Designing a nanobody against a Chryseobacterium DUF3168 domain-containing protein

The site on this DUF3168 domain-containing protein from Chryseobacterium is chemically mixed. Much of it is loop, with hydrophobic side chains interspersed among carboxylates and amides, so a binder has to cover greasy surface without leaving polar groups stranded. All structures and binding outcomes here are computed predictions, not measurements.

Target sequence: MSLTEKFDRKRAAQAGQQDGDSAKDYPKGGTIRYVSFVMLDGKREFFCYADLVRCEFNPEKNEIVLTFRGVASVSLKGQNLLLLYEQFQNQIPRQVICADKRYKDLNSENESFVFEIIIYAI

Starting nanobody, the first running best: QVQLQESGGGLVQAGGSLRLSCAASGTTYIINNMGWYRQAPGKERELVAGINKGGDANYADSVKSRFTISRDNAKNTVYLQMNSLKPEDTAVYYCAALLRGGKVDFYWGQGTQVTVSS

Modelled complex:
Amino acid sequence: MSLTEKFDRKRAAQAGQQDGDSAKDYPKGGTIRYVSFVMLDGKREFFCYADLVRCEFNPEKNEIVLTFRGVASVSLKGQNLLLLYEQFQNQIPRQVICADKRYKDLNSENESFVFEIIIYAI
Amino acid sequence: QVQLQESGGGLVQAGGSLRLSCAASGTTYIINNMGWYRQAPGKERELVAGINKGGDANYADSVKSRFTISRDNAKNTVYLQMNSLKPEDTAVYYCAALLRGGKVDFYWGQGTQVTVSS
């Protein structure tokens, strides 16, 4: 496990804090950021935003496809996903949590709802 | 571990009003989304109204302007004011709650019967 991964885990636990001391003996350039994907059964994977090279939104399929160069492609399906796409454009999401599709209508139209996450590892 | 306690159902004449309440217990967190579903005999359960922690409400088209959802975050309690009731509003009304923590948990109440007589 890399030192970067250890710092990313600790900084993620401090929700909302973007300042950091992650730069001691590590590469300069500020705080390393990641996004976690939480599956319906609770399994989790996170990826570094530094590897995110493409985010595609397909409104006809209600789908976002994220490409993490050399690591994975991640498909997200849900509703109101344009909101989530815009957040990705600014690297805002710290986690995306999959929820049971049966409950999508309880959410406000001002909230994204993700009911499917598929990770295609490379 | 979250429990939802509904109250306020009953029999009412068409044109009348009822107010449903649902209190959540078993958590110290303010519940993210709360709402009401209903199920009439022979029909699928459908959303009636939902409300998020910030007070943003959404309604089924069939109840818009007649029903009002609200919540008290300090009590983790959601309310449904049902006005101008019609016989087609007759159903079992279920409280629903969605709690976003490390994963999304969803909870149902036991349901309360609302019967609107013509």

Residues are numbered sequentially along each chain, not by an antibody convention.

1. Consider A96R, in CDR3, where the binder's alanine only grazes target Leu106. It is predicted to hurt binding badly. The variant has no reliable pose, probably because a long, charged arginine cannot fit beside the leucine.

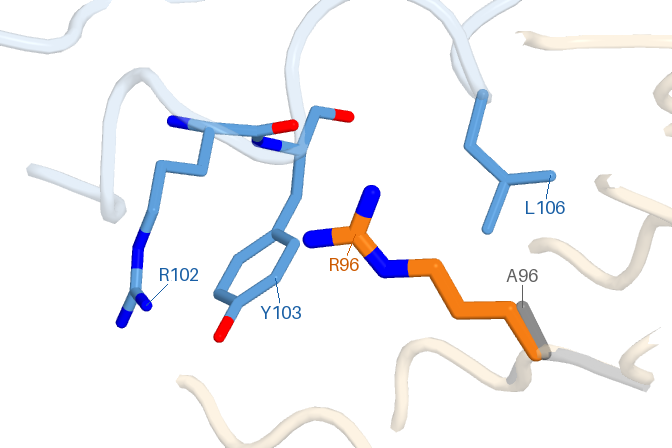
A96R near target Arg102, Tyr103 and Leu106, with the old side chain gray, the new one orange and target residues blue. Throughout, dashed lines are the polar contacts of just the one model drawn; the description keeps to bonds found in a majority of the models.

2. G102V replaces a CDR3 glycine whose backbone hydrogen-bonds to target Arg44. The variant is predicted to bind about as well as the running best. Valine keeps the same bond, which needs no side chain, and that may explain the tolerance. Glycine stays.

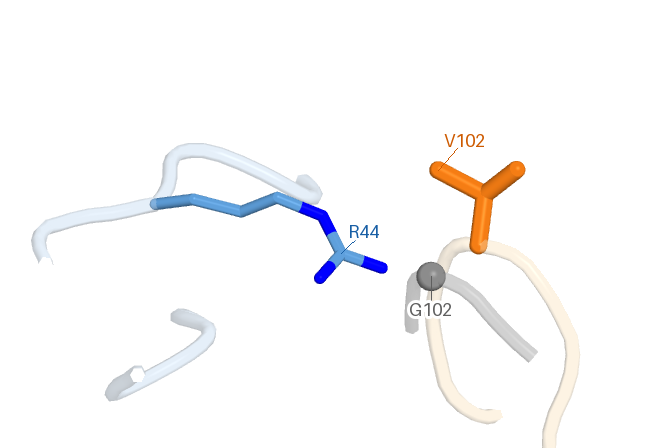
G102V beside target Arg44.

3. F106W enlarges a CDR3 phenylalanine that lies against target Tyr103 and Leu106. In this binder, the replacement sharply reduces predicted binding. No dependable pose emerges. Tryptophan is still aromatic, so its larger double ring is the likely difficulty.

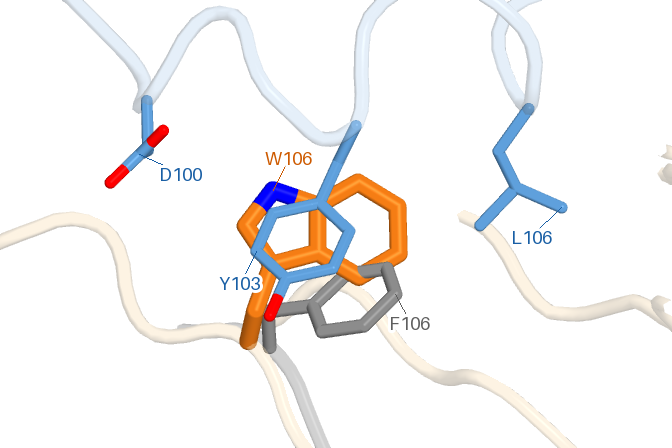
F106W with target Asp100, Tyr103 and Leu106.

4. G50L adds a side chain in CDR2, where glycine makes slight contact with target Leu106. The computed result is a large loss in affinity. The binder cannot be placed with confidence, which suggests that the target's leucine needs the room glycine leaves.

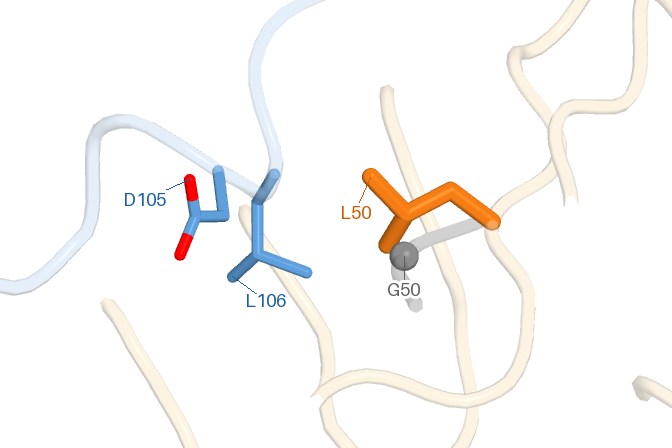
G50L near target Asp105 and Leu106.

5. L98S replaces a CDR3 leucine that brushes target Tyr103, Leu106 and Phe113. Following this change, the binder is expected to bind much more weakly, and its pose is uncertain. Light as its contacts are, the binder's leucine may complete a hydrophobic cluster or support CDR3 in a way that small, polar serine cannot.

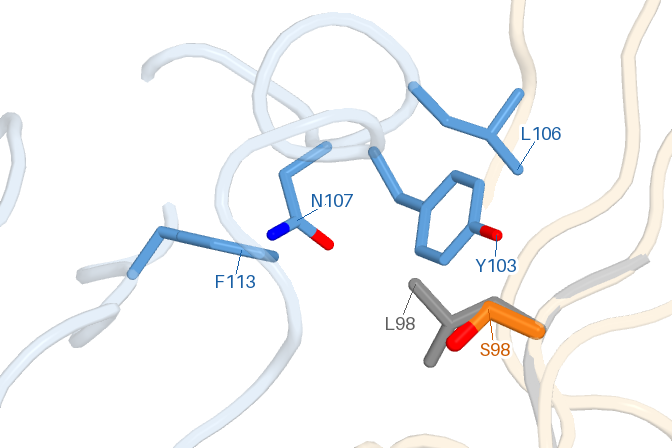
L98S with target Tyr103, Leu106, Asn107 and Phe113.

6. Take G35F, in CDR1, at another glycine just within reach of target Leu106. It is predicted to damage binding severely, and no trustworthy pose is found. The ring plausibly occupies space that the target's leucine needs.

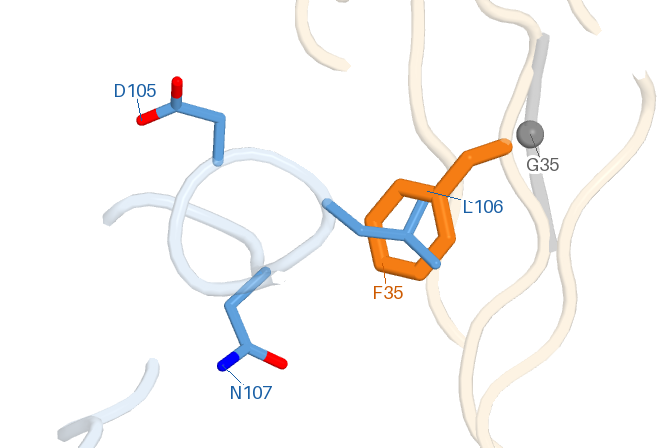
G35F near target Asp105, Leu106 and Asn107.

7. G35L puts leucine in place of the same glycine at the edge of target Leu106. The variant is modelled as a far worse binder than the running best, again without a reliable pose. A smaller, more flexible hydrophobe fares no better than the ring, which points to crowding.

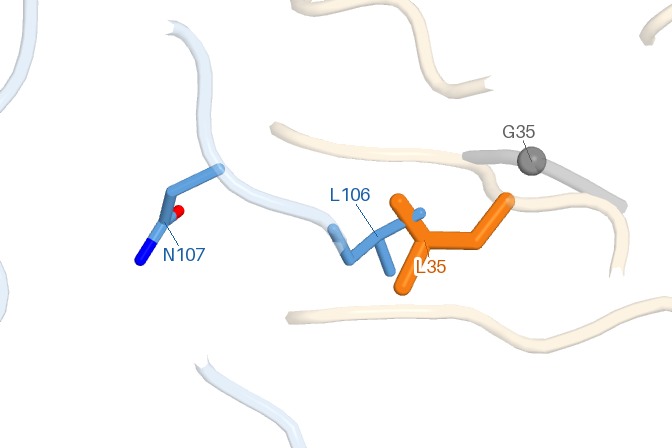
G35L beside target Leu106 and Asn107.

8. N33K replaces a CDR1 asparagine that rests on target Leu106 and hydrogen-bonds to target Glu111. The replacement reduces predicted binding. Yet lysine lies against target Leu106 and Asn107, hydrogen-bonds to the latter and forms a salt bridge with Glu111, while binder Lys103 gains contact with target Gly42. These contacts do not explain the loss, though shedding water from a charged group may cost more than they repay.

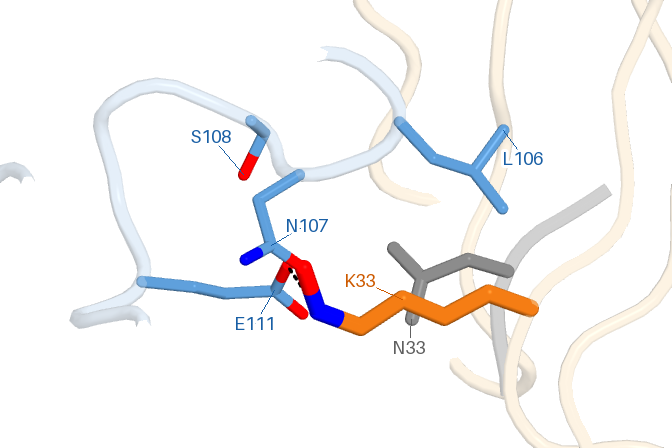
N33K with target Leu106, Asn107, Ser108 and Glu111.

9. F106L removes the CDR3 ring that meets target Tyr103 and Leu106. Computed affinity falls, and the pose becomes uncertain. Leucine is less damaging than tryptophan, but together they suggest that this position needs phenylalanine's size and flat shape as well as its hydrophobicity.

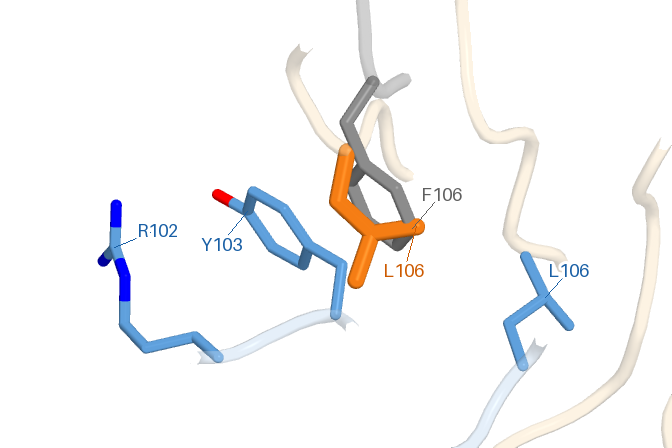
F106L near target Arg102, Tyr103 and Leu106.

10. N33S shortens the CDR1 asparagine that contacts target Leu106 and Glu111. Following the replacement, predicted binding is weaker, with no well-defined pose. Serine may be too short to serve both partners. Since lysine also loses ground, a neutral amide of intermediate length seems the best match.

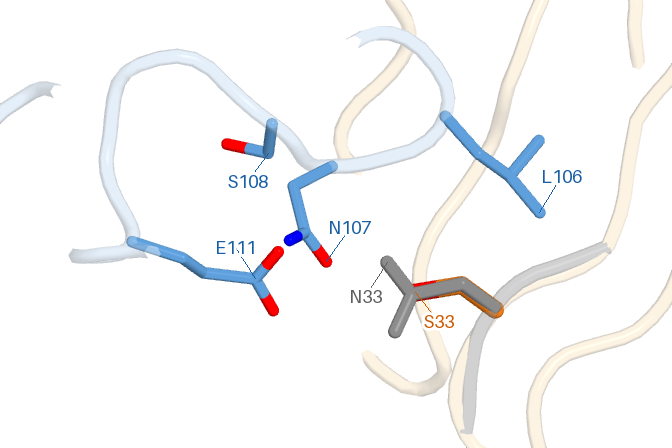
N33S with target Leu106, Asn107, Ser108 and Glu111.

11. Consider G35R, at the CDR1 glycine that grazes target Leu106. It is predicted to hurt binding greatly and leaves no credible pose. Aromatic, aliphatic and charged replacements all fare badly here, so bulk is the likely common cause.

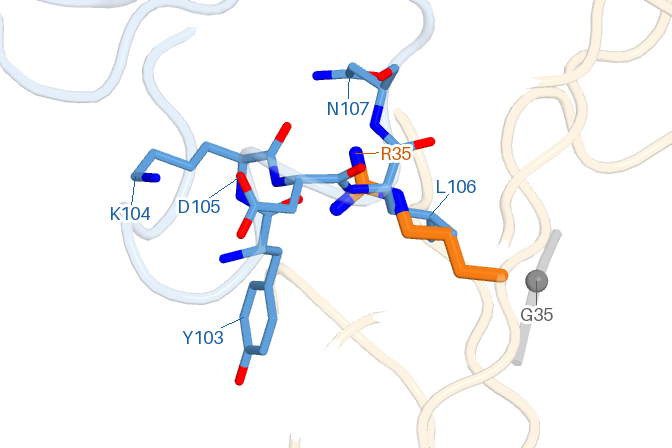
G35R beside the target stretch from Tyr103 to Asn107.

12. M34I replaces a CDR1 methionine in marginal contact with target Leu106. The variant is a worse predicted binder than the running best. Isoleucine makes the same faint contact, so the interface offers no explanation. This position usually faces a nanobody's core, where a branched side chain could disturb the loop's support.

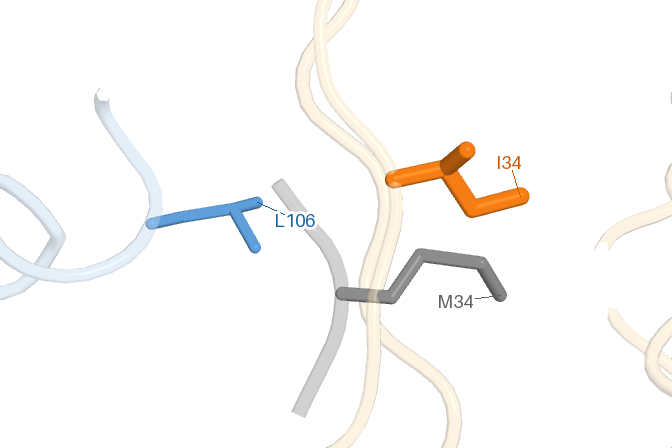
M34I near target Leu106.

13. N58F replaces a CDR2 asparagine that hydrogen-bonds to the backbone of target Asp105. The replacement boosts predicted binding. Phenylalanine gives up that bond and lies across target Leu106, Asn107 and Ser108. Binder Asn33 gains a hydrogen bond to the backbone of target Leu106, and binder Tyr37 meets that leucine while binder Leu47 loses touch with it. Broad coverage of the loop seems to outweigh the lost bond. This variant becomes the running best.

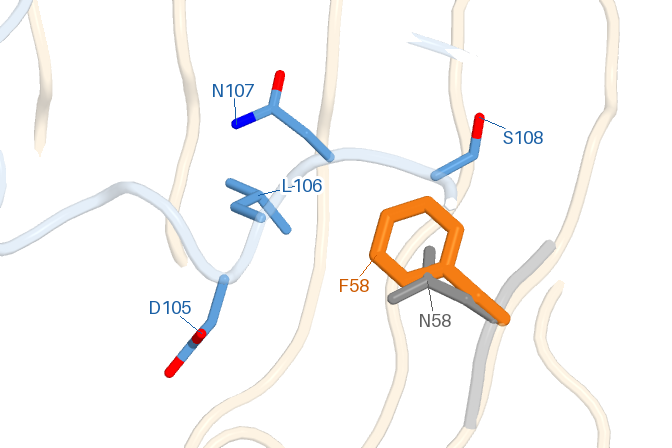
N58F with target Asp105, Leu106, Asn107 and Ser108.

14. F58E replaces the new ring, which covers target Leu106, Asn107 and Ser108. The computed outcome is a large drop in affinity, with no reliable pose. Glutamate probably both sacrifices the packing and brings unwelcome negative charge to a loop carrying target Asp105 and Glu109. Phe58 stays in the binder.

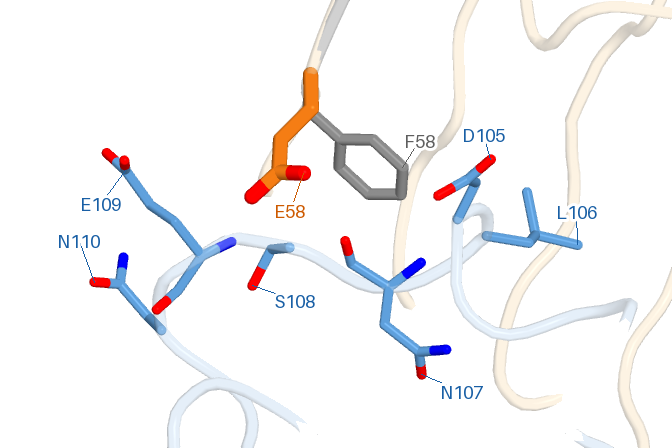
F58E beside the target stretch from Asp105 to Asn110.

15. R100Y replaces a CDR3 arginine that hydrogen-bonds to target Asn107. Following this change, the binder is predicted to bind more strongly. Tyrosine settles against target Ile97, a natural partner for an aromatic ring. The pose also shifts, so the gain may reflect the overall fit as well as that contact. This variant becomes the running best, carrying N58F and R100Y.

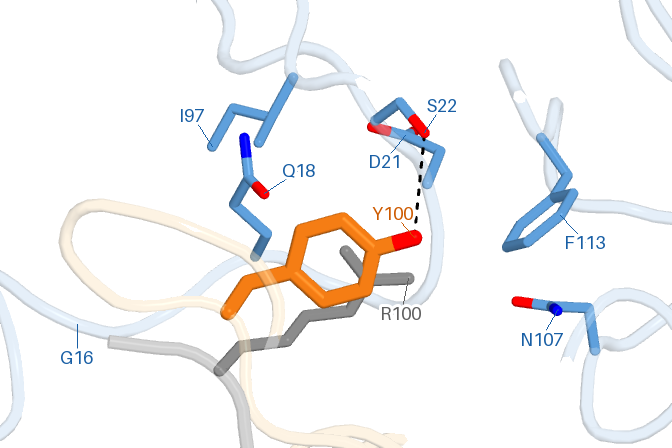
R100Y with target residues including Gln18, Ile97, Asn107 and Phe113.

16. Take Y100D, which removes the ring resting on target Ile97. It is predicted to hurt binding badly. Aspartate holds no consistent contact with the target, and the pose moves. A short carboxylate probably offers neither the reach of arginine nor the hydrophobic face of tyrosine. The binder keeps Tyr100.

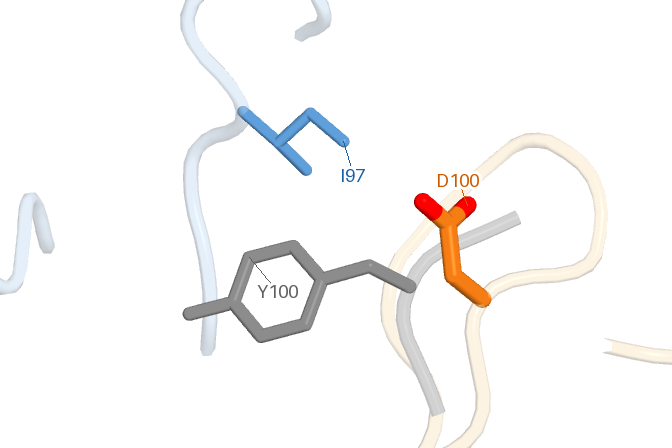
Y100D near target Ile97.

17. V104A trims a CDR3 valine that contacts target Ile97 and Ala99. The variant is modelled as a better binder than the running best. Alanine touches only target Ala99, while framework Trp108 of the binder regains the contact with target Tyr103 that it has in the starting design. With binder Tyr100 already on Ile97, a smaller neighbor may let CDR3 sit more comfortably. The replacement is kept.

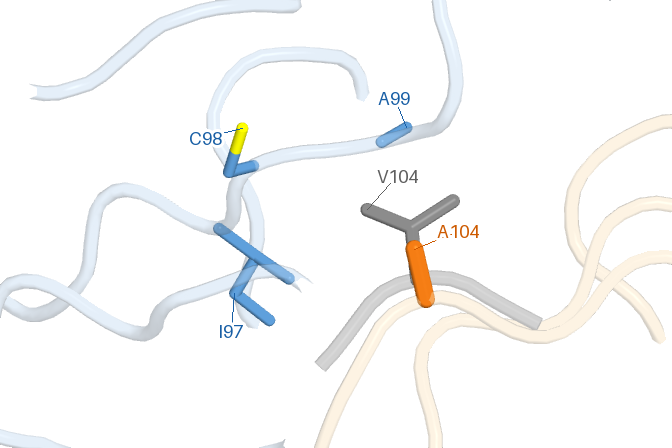
V104A with target Ile97, Cys98 and Ala99.

The best design overall carries N58F, R100Y and V104A. It is predicted to bind far better than the starting nanobody, with a confidently modelled interface.

Final sequence: QVQLQESGGGLVQAGGSLRLSCAASGTTYIINNMGWYRQAPGKERELVAGINKGGDAFYADSVKSRFTISRDNAKNTVYLQMNSLKPEDTAVYYCAALLYGGKADFYWGQGTQVTVSS

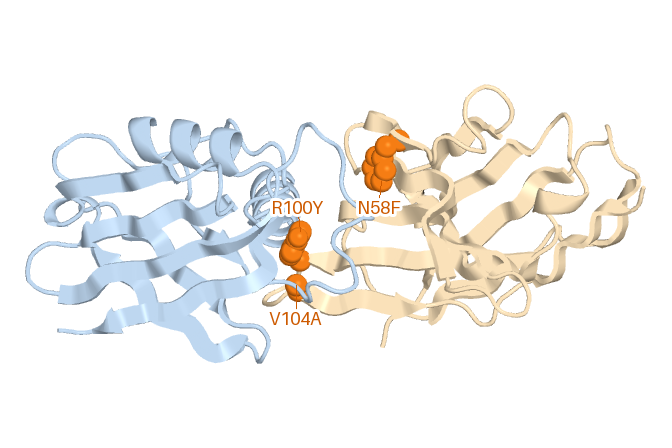
The final complex, with the target pale blue, the binder pale orange and the side chains that differ from the start as orange spheres.

The predictions favor a binder that surrounds target Leu106 while leaving it room. Binder Asn33, Tyr37, Phe58 and Phe106 enclose it, and Gly35, Gly50 and Ala96 are best left small. Phenylalanine is preferred at binder positions 58 and 106, the latter sharing target Tyr103 with binder Trp108. Binder Leu98 and Met34 are worth keeping despite their light contacts. Across target Ile97 and Ala99, the favored pairing is an aromatic ring at binder position 100 and a small alanine at 104.

On the polar side, the models favor a neutral amide at binder position 33, which hydrogen-bonds to the backbone of target Leu106 and to Asn107 and Glu111. Binder Asn52 also bonds to target Glu111, and binder Asp56 to target Asn110, though neither is varied here. Binder position 102 reaches target Arg44 through its backbone and accepts glycine or valine. The predictions argue against bulk at binder positions 35, 50 and 96, against acids at 58 and 100, and against exchanging Asn33 for lysine merely to gain a salt bridge.